Biochemist: The target is the H protein of the bacterial glycine cleavage system. Its sequence is MSDKKINYASDRKYAESHEWVKMEGDLAVIGISDYAQDQLGDVVFVELPAVGTTIEAGKAFGVVESVKAASDVFAPISGKVEAINEKLTTAPETVNKDSLGEGWFIKVRPSNSAEMNKLLDAATYQKKIEAGEIH

The starting design is a 72-residue minibinder: SALERLKRKAEAFREESLANPHDYDVLVALYQEFSLSAYIFHQRERDPDARAQAKELKREAFELFFALMAQN

Folding the sequences together gives this model.
């Protein structure tokens, strides 16, 4: 088991597939959890959609590649991509260093506000991970 | 062609990776360089056949990269 303490930031919501959503004004900022980056190991490449792309909740919008695996990144909510984190193209290790902050992936204008209600708060997300109910 | 240039980059990636099989930093840099080239090609190319070939080259590169990383 990792000896690193995972940060389950409480200021955002989580999908069971390990994406987080934090509202900043009218835009939803999306990234992957501290747990997910810890499980992936060293991130070496991130594929993000083009600005203007429409994403749909539950469908893949990108890919994270690490020394251990390649994983789809799934949309936690539906909407239009308004920004992407271009830093991740040249410095994908930013995901490991600060997945909850500077390692954000995309910013989305939500198209269905009710989808936020289906996401997990930090305590529930943490409990499911620690109980082995999601991995 | 752009596809043939990408194929030569894939071969260079393979050769240089196999020449440095235990150098983590070199392997990561080589993979990142090739991955970016393949990504840019895929974003610009409209021919489905060429896009599919680029995707296969990327898959093969990742498999080699992953196999070499597992040895370190």
């Amino acid at each position: 088991m990792s000896d690193k303490k995972i940060n389950y930031a409480s200021d955002r919501k989580y999908a069971e597939s390990h994406e987080w959503v934090k509202m900043e004004g009218d835009l939803a900022v999306i990234g992957i959890s501290d747990y997910a980056q810890d499980q992936l190991g060293d991130v070496v490449f991130v594929e993000l959609p083009a600005v203007g792309t429409t994403i749909e909740a539950g469908k893949a919008f990108g890919v994270v590649e690490s020394v251990k695996a390649a994983s789809d990144v799934f949309a936690p909510i539906s909407g239009k991509v308004e920004a992407i984190n271009e830093k991740l193209t040249t410095a994908p290790e930013t995901v490991n260093k600060d997945s909850l902050g500077e390692g954000w992936f995309i910013k989305v204008r939500p198209s269905n506000s009710a989808e936020m209600n289906k996401l997990l708060d930090a305590a529930t997300y943490q409990k499911k991970i620690e109980a082995g109910e999601i991995h | 062609s752009a596809l043939e240039r990408l194929k030569r980059k894939a071969e260079a990636f393979r050769e240089e990776s196999l020449a440095n099989p235990h150098d983590y930093d070199v392997l990561v840099a080589l993979y990142q360089e090739f991955s970016l080239s393949a990504y840019i090609f895929h974003q610009r190319e409209r021919d489905p056949d060429a896009r599919a070939q680029a995707k296969e080259l990327k898959r093969e590169a990742f498999e080699l990269f992953f196999a070499l990383m597992a040895q370190n």

What is the site like?

Structural biologist: It consists mostly of strands and loops, mixing hydrophobic and charged side chains, and it faces the binder's second and third helices. The structures and binding effects, however plausible, are computed rather than measured.

Biochemist: Does tryptophan in place of the binder's Ser35 compromise recognition of the target?

Structural biologist: Yes, predicted recognition is compromised. Ser35, on helix 2, rests against the target's Phe45, and the mutant cannot be placed reliably. The large ring probably lacks room.

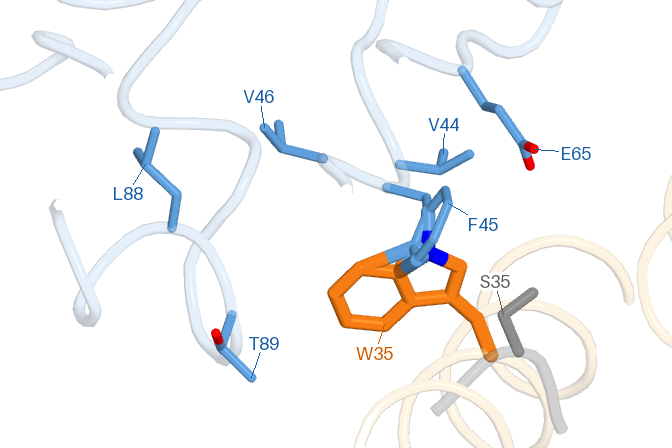
Tryptophan (orange) in place of Ser35 (gray), with target residues including Phe45 and Glu65 in blue. The close-ups each come from a single predicted structure, whose polar contacts are dashed; a bond that most other predictions lack is treated as absent in the text.

Biochemist: Valine in place of Phe65 would impair recognition. True?

Structural biologist: True, as modelled. Phe65, on helix 3, covers the target's Val44 and Val67. The mutant has no dependable binding mode, perhaps because valine cannot span that hydrophobic pair.

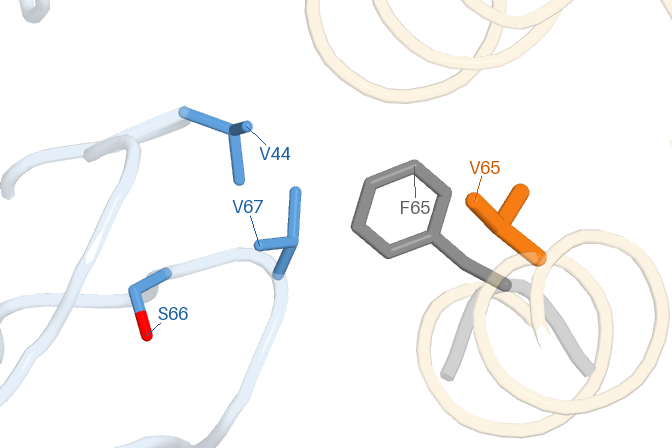
Valine in place of Phe65, with target Val44, Ser66 and Val67.

Biochemist: Histidine in place of Phe65: good idea or bad idea for binding?

Structural biologist: Bad idea; predicted binding drops, and the docking becomes uncertain. Histidine keeps a ring, but is probably too polar for the two target valines.

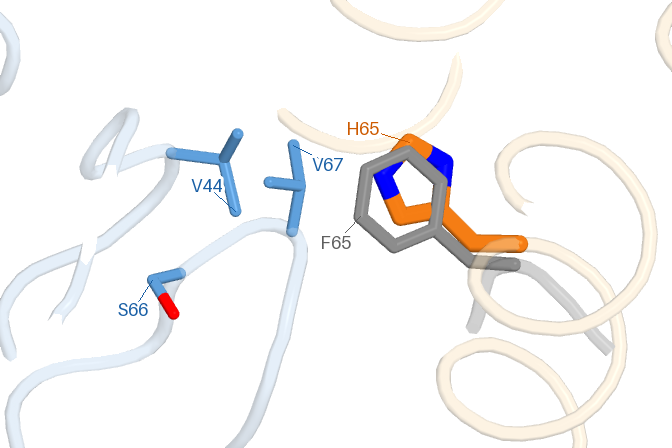
Histidine in place of Phe65, with target Val44, Ser66 and Val67.

Biochemist: Does methionine in place of Tyr24 compromise recognition?

Structural biologist: No, predicted recognition is about the same, so the starting design remains the current lead. Tyr24, on helix 2, hydrogen-bonds to the target's Asp42 and touches its Val67. Methionine holds neither contact, suggesting that they are dispensable or offset by small packing shifts elsewhere.

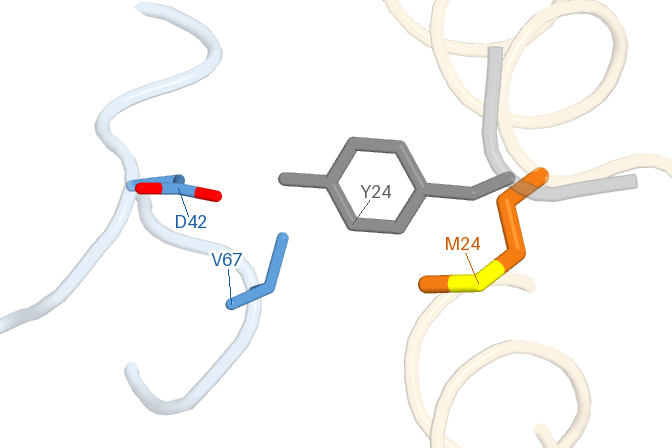
Methionine in place of Tyr24, with target Asp42 and Val67.

Biochemist: Aspartate in place of Phe66 would impair recognition. True?

Structural biologist: True, recognition is expected to suffer. Phe66, on helix 3, lies against the target's Lys68. Aspartate might seem a natural partner for lysine, but no convincing complex emerges. The position may favor packing against the lysine's hydrocarbon stem over pairing with its charge.

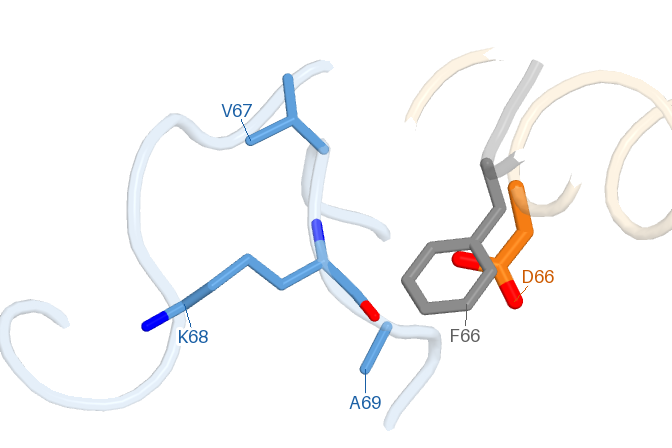
Aspartate in place of Phe66, with target Val67, Lys68 and Ala69.

Biochemist: Arginine in place of Tyr24: good idea or bad?

Structural biologist: Good idea; predicted affinity rises sharply, and this mutant becomes the current lead. Tyrosine's contacts with the target's Asp42 and Val67 go, and arginine finds no lasting partner in this model, while the binder's Tyr31 gains packing against the target's Glu65. That hardly explains so large a gain, though attraction to the acidic surface nearby may contribute.

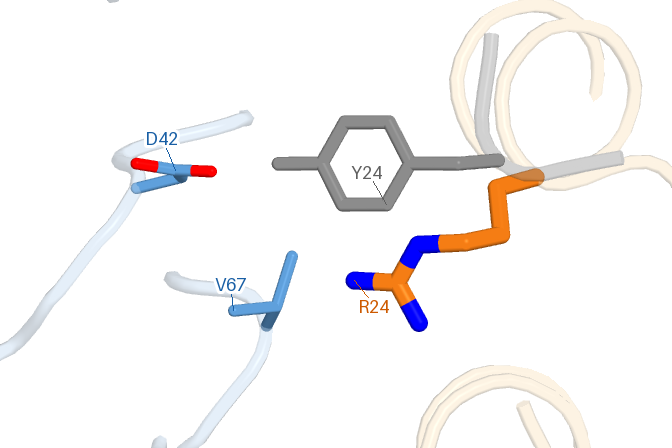
Arginine in place of Tyr24, with target Asp42 and Val67.

Biochemist: With Arg24 carried forward, does proline in place of Leu36 compromise recognition?

Structural biologist: Yes, severely, in the prediction. Leu36 only grazes the target's Phe45 and Thr89. Proline does meet Phe45, but the binder's Gln32 loses a hydrogen bond to the target's Val44 backbone, and its Phe62 leaves the target's Ala69. Proline probably distorts helix 2.

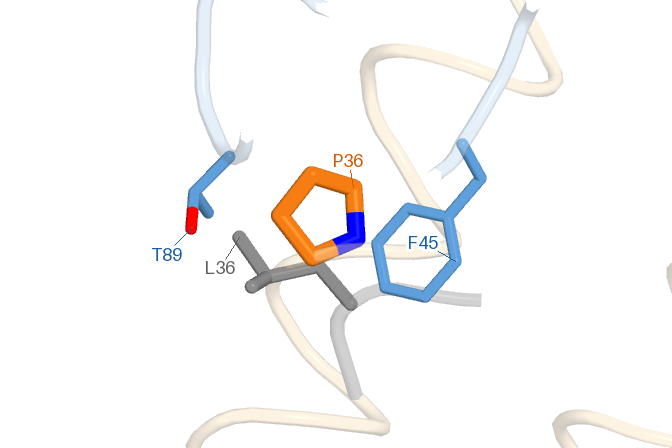
Proline in place of Leu36, with target Phe45 and Thr89.

Biochemist: Asparagine in place of Tyr31 would impair recognition. True?

Structural biologist: True, and the computed loss is large. From helix 2, Tyr31 presses against the target's Val44 and Glu65 and hydrogen-bonds to that glutamate. The mutant has no clear placement; asparagine is likely too short to do both jobs.

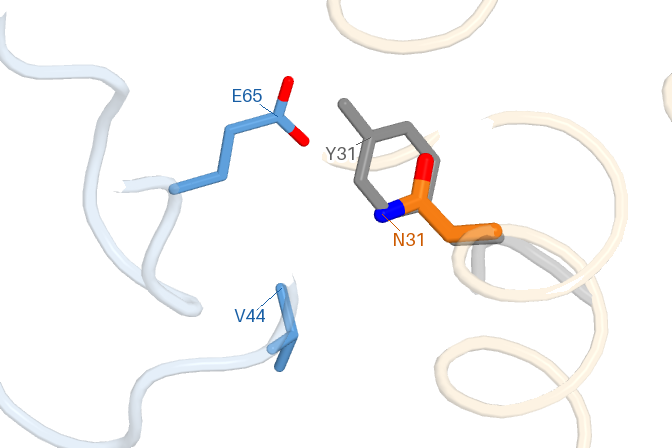
Asparagine in place of Tyr31, with target Val44 and Glu65.

Biochemist: Histidine in place of Phe65, now alongside Arg24: good idea or bad?

Structural biologist: Bad idea; predicted binding falls steeply. Phenylalanine's packing against the target's Val44 and Val67 again gives way to an uncertain arrangement, so Arg24 apparently cannot compensate for a polar ring here.

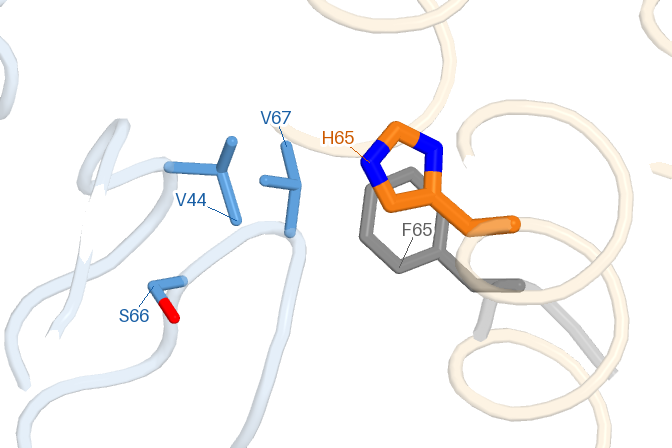
Histidine in place of Phe65, near target Val44, Ser66 and Val67.

Biochemist: Does valine in place of Phe66 compromise recognition?

Structural biologist: No, predicted recognition improves, and Val66 joins Arg24 in the current lead. Valine keeps the contact with the target's Lys68. Elsewhere, the binder's Ser35 gains a hydrogen bond to the target's Glu65, and its Leu36 settles against the target's Phe45. A smaller nonpolar side chain may let the helices seat better.

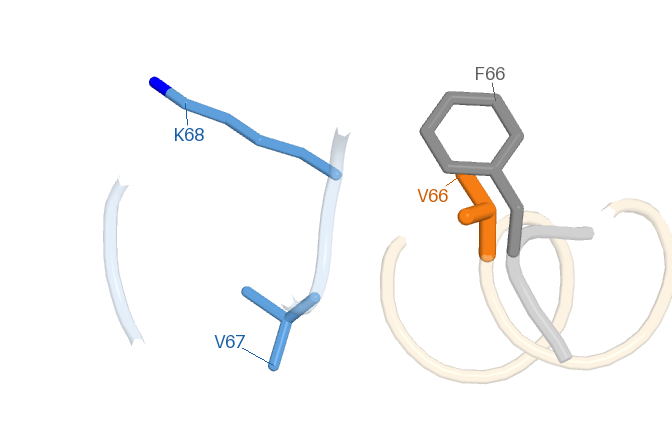
Valine in place of Phe66, with target Val67 and Lys68.

Biochemist: Methionine in place of Leu36 would impair recognition. True?

Structural biologist: Not true; modelled recognition stays about steady, and leucine is kept. Both side chains touch the target's Phe45, and both are hydrophobic and comfortable in a helix, which probably makes them interchangeable.

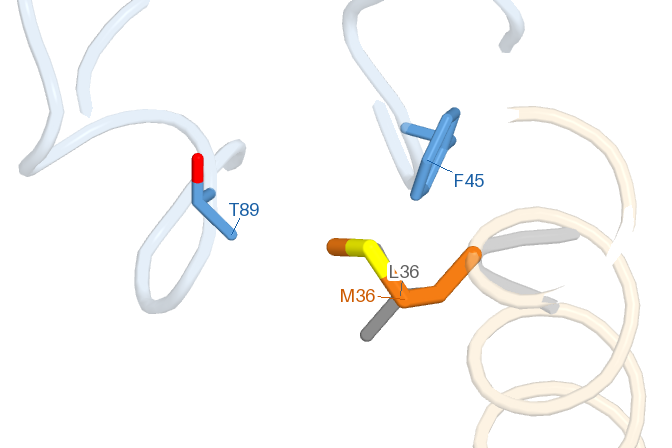
Methionine in place of Leu36, with target Phe45 and Thr89.

Biochemist: Asparagine in place of Tyr31, now with Val66 present: good idea or bad?

Structural biologist: Bad idea; expected binding drops sharply. Asparagine only brushes the target's Val44 and Glu65, without tyrosine's hydrogen bond. The effect seems to spread along the binder's helix 2: Ser35 loses its bond to Glu65, and Leu36 and Tyr39 come away from the target's Phe45.

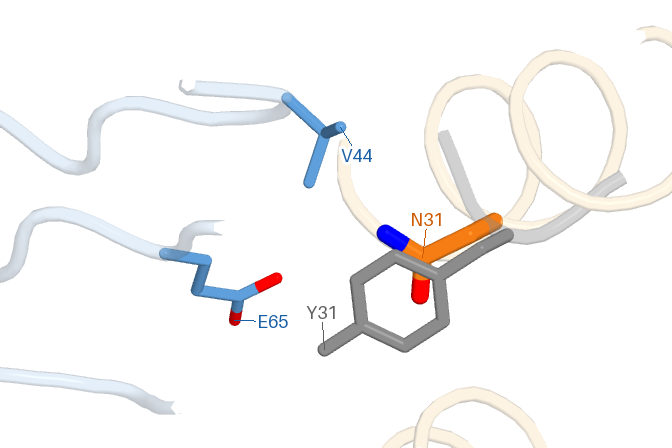
Asparagine in place of Tyr31, near target Val44 and Glu65.

Biochemist: Does proline in place of Phe65 compromise recognition?

Structural biologist: Yes, the predicted damage is severe, leaving no trustworthy bound structure. The mutation removes the ring covering the target's Val44 and Val67, and probably disrupts helix 3 too, since proline lacks a backbone amide hydrogen.

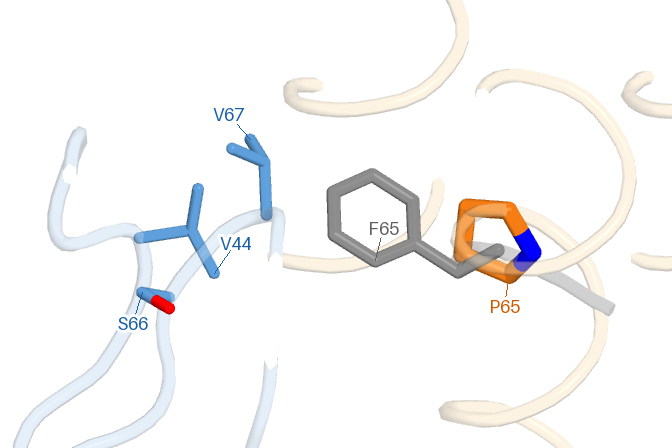
Proline in place of Phe65, with target Val44, Ser66 and Val67.

Biochemist: Tyrosine in place of Lys58 would impair recognition. True?

Structural biologist: True, predicted recognition is greatly impaired. Lys58, on helix 3, forms salt bridges with the target's Glu47 and Glu65. The mutant's position on the target is uncertain, plausibly because a bulky neutral ring cannot balance those two charges.

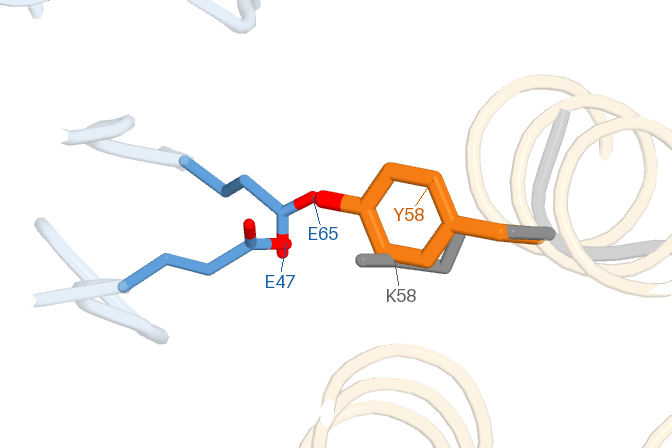
Tyrosine in place of Lys58, with the mutant overlaid on the current lead's pose beside target Glu47 and Glu65.

Biochemist: Tryptophan in place of Gln32: good idea or bad?

Structural biologist: Bad idea; computed binding plunges. Gln32, on helix 2, touches the target's Val44 and hydrogen-bonds to its backbone. Tryptophan instead reaches the target's Phe45 and Pro92 and bonds to its Thr89 backbone, while the binder's Ser35 loses its bond to the target's Glu65. The new contacts apparently cannot replace glutamine's hold on the strand.

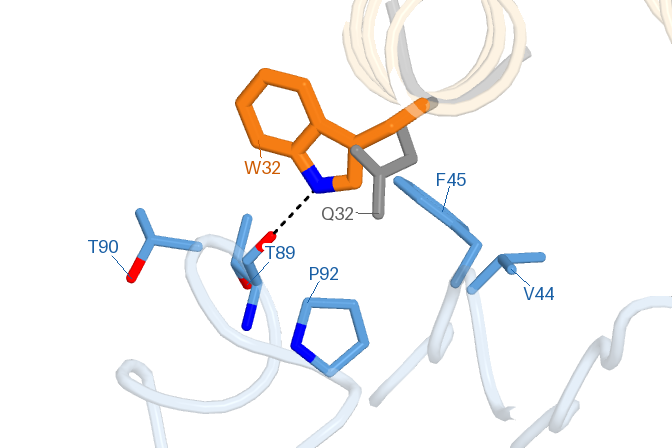
Tryptophan in place of Gln32, with target Val44, Phe45, Thr89 and Pro92.

Biochemist: Does tryptophan in place of Ser35 compromise recognition in the current lead?

Structural biologist: Yes, by a wide predicted margin. Serine here both touches the target's Phe45 and bonds to its Glu65, whereas tryptophan yields no reliable fit. Crowding is again the likely cause.

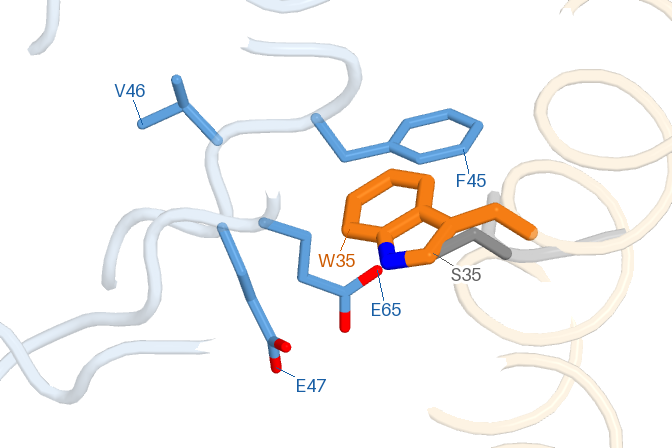
Tryptophan in place of Ser35, with target Phe45, Val46, Glu47 and Glu65.

Biochemist: Alanine in place of Ser35 would impair recognition. True?

Structural biologist: Not true; recognition is predicted to improve, and Ala35 enters the current lead. Alanine gives up the hydrogen bond to the target's Glu65 but stays against its Phe45. The binder's Lys58 and Phe62 gain packing against Phe45 and Glu65, respectively. A snug nonpolar fit and alanine's preference for helices may outweigh the lost bond.

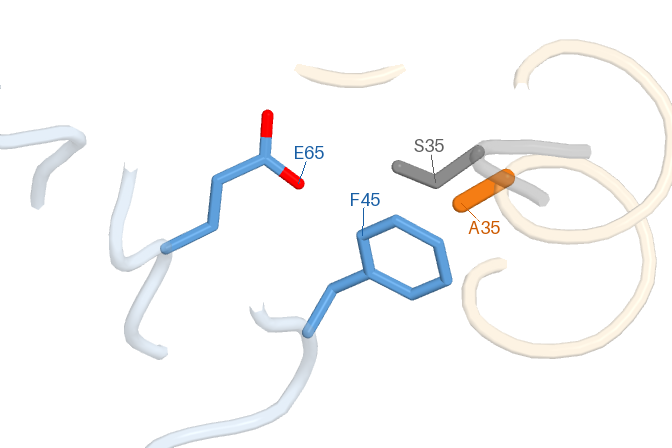
Alanine in place of Ser35, with target Phe45 and Glu65.

Biochemist: Which mutant ranks highest overall?

Structural biologist: The one combining Arg24, Ala35 and Val66, with a confidently modelled interface and far better predicted binding than the start: SALERLKRKAEAFREESLANPHDRDVLVALYQEFALSAYIFHQRERDPDARAQAKELKREAFELFVALMAQN

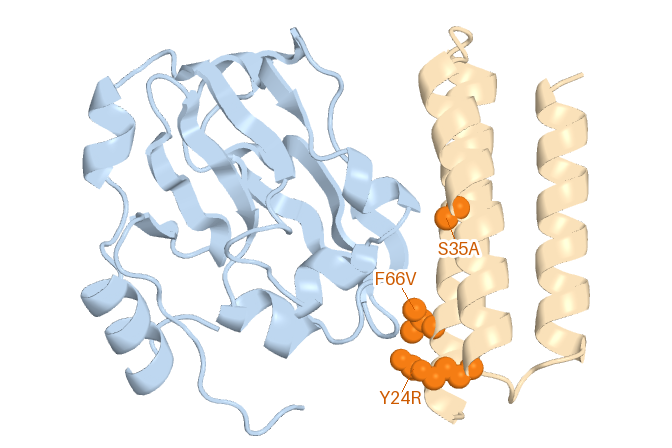
The final complex, with the target pale blue, the binder pale orange, and its Arg24, Ala35 and Val66 side chains as orange spheres.

Biochemist: So what does this target want from a binder?

Structural biologist: The predictions favor hydrophobic cover for the target's Val44, Phe45 and Val67, with polar anchors alongside. Phenylalanine at binder position 65 spans the two valines, tyrosine at 31 packs and bonds to the target's Glu65, and glutamine at 32 holds the Val44 backbone. They also favor positive charge: lysine at 58 for the target's Glu47 and Glu65, and arginine at 24, which forms a salt bridge with the target's Asp42 in the final model.

Alanine is preferred at binder position 35, valine at 66, and leucine or methionine at 36. The binder's Val28, Tyr39, Phe62 and Met69 complete the interface, though no mutation probes them.

The predictions argue against tryptophan at 32 or 35, proline at 36 or 65, aspartate at 66, and giving up Tyr31, Lys58 or Phe65.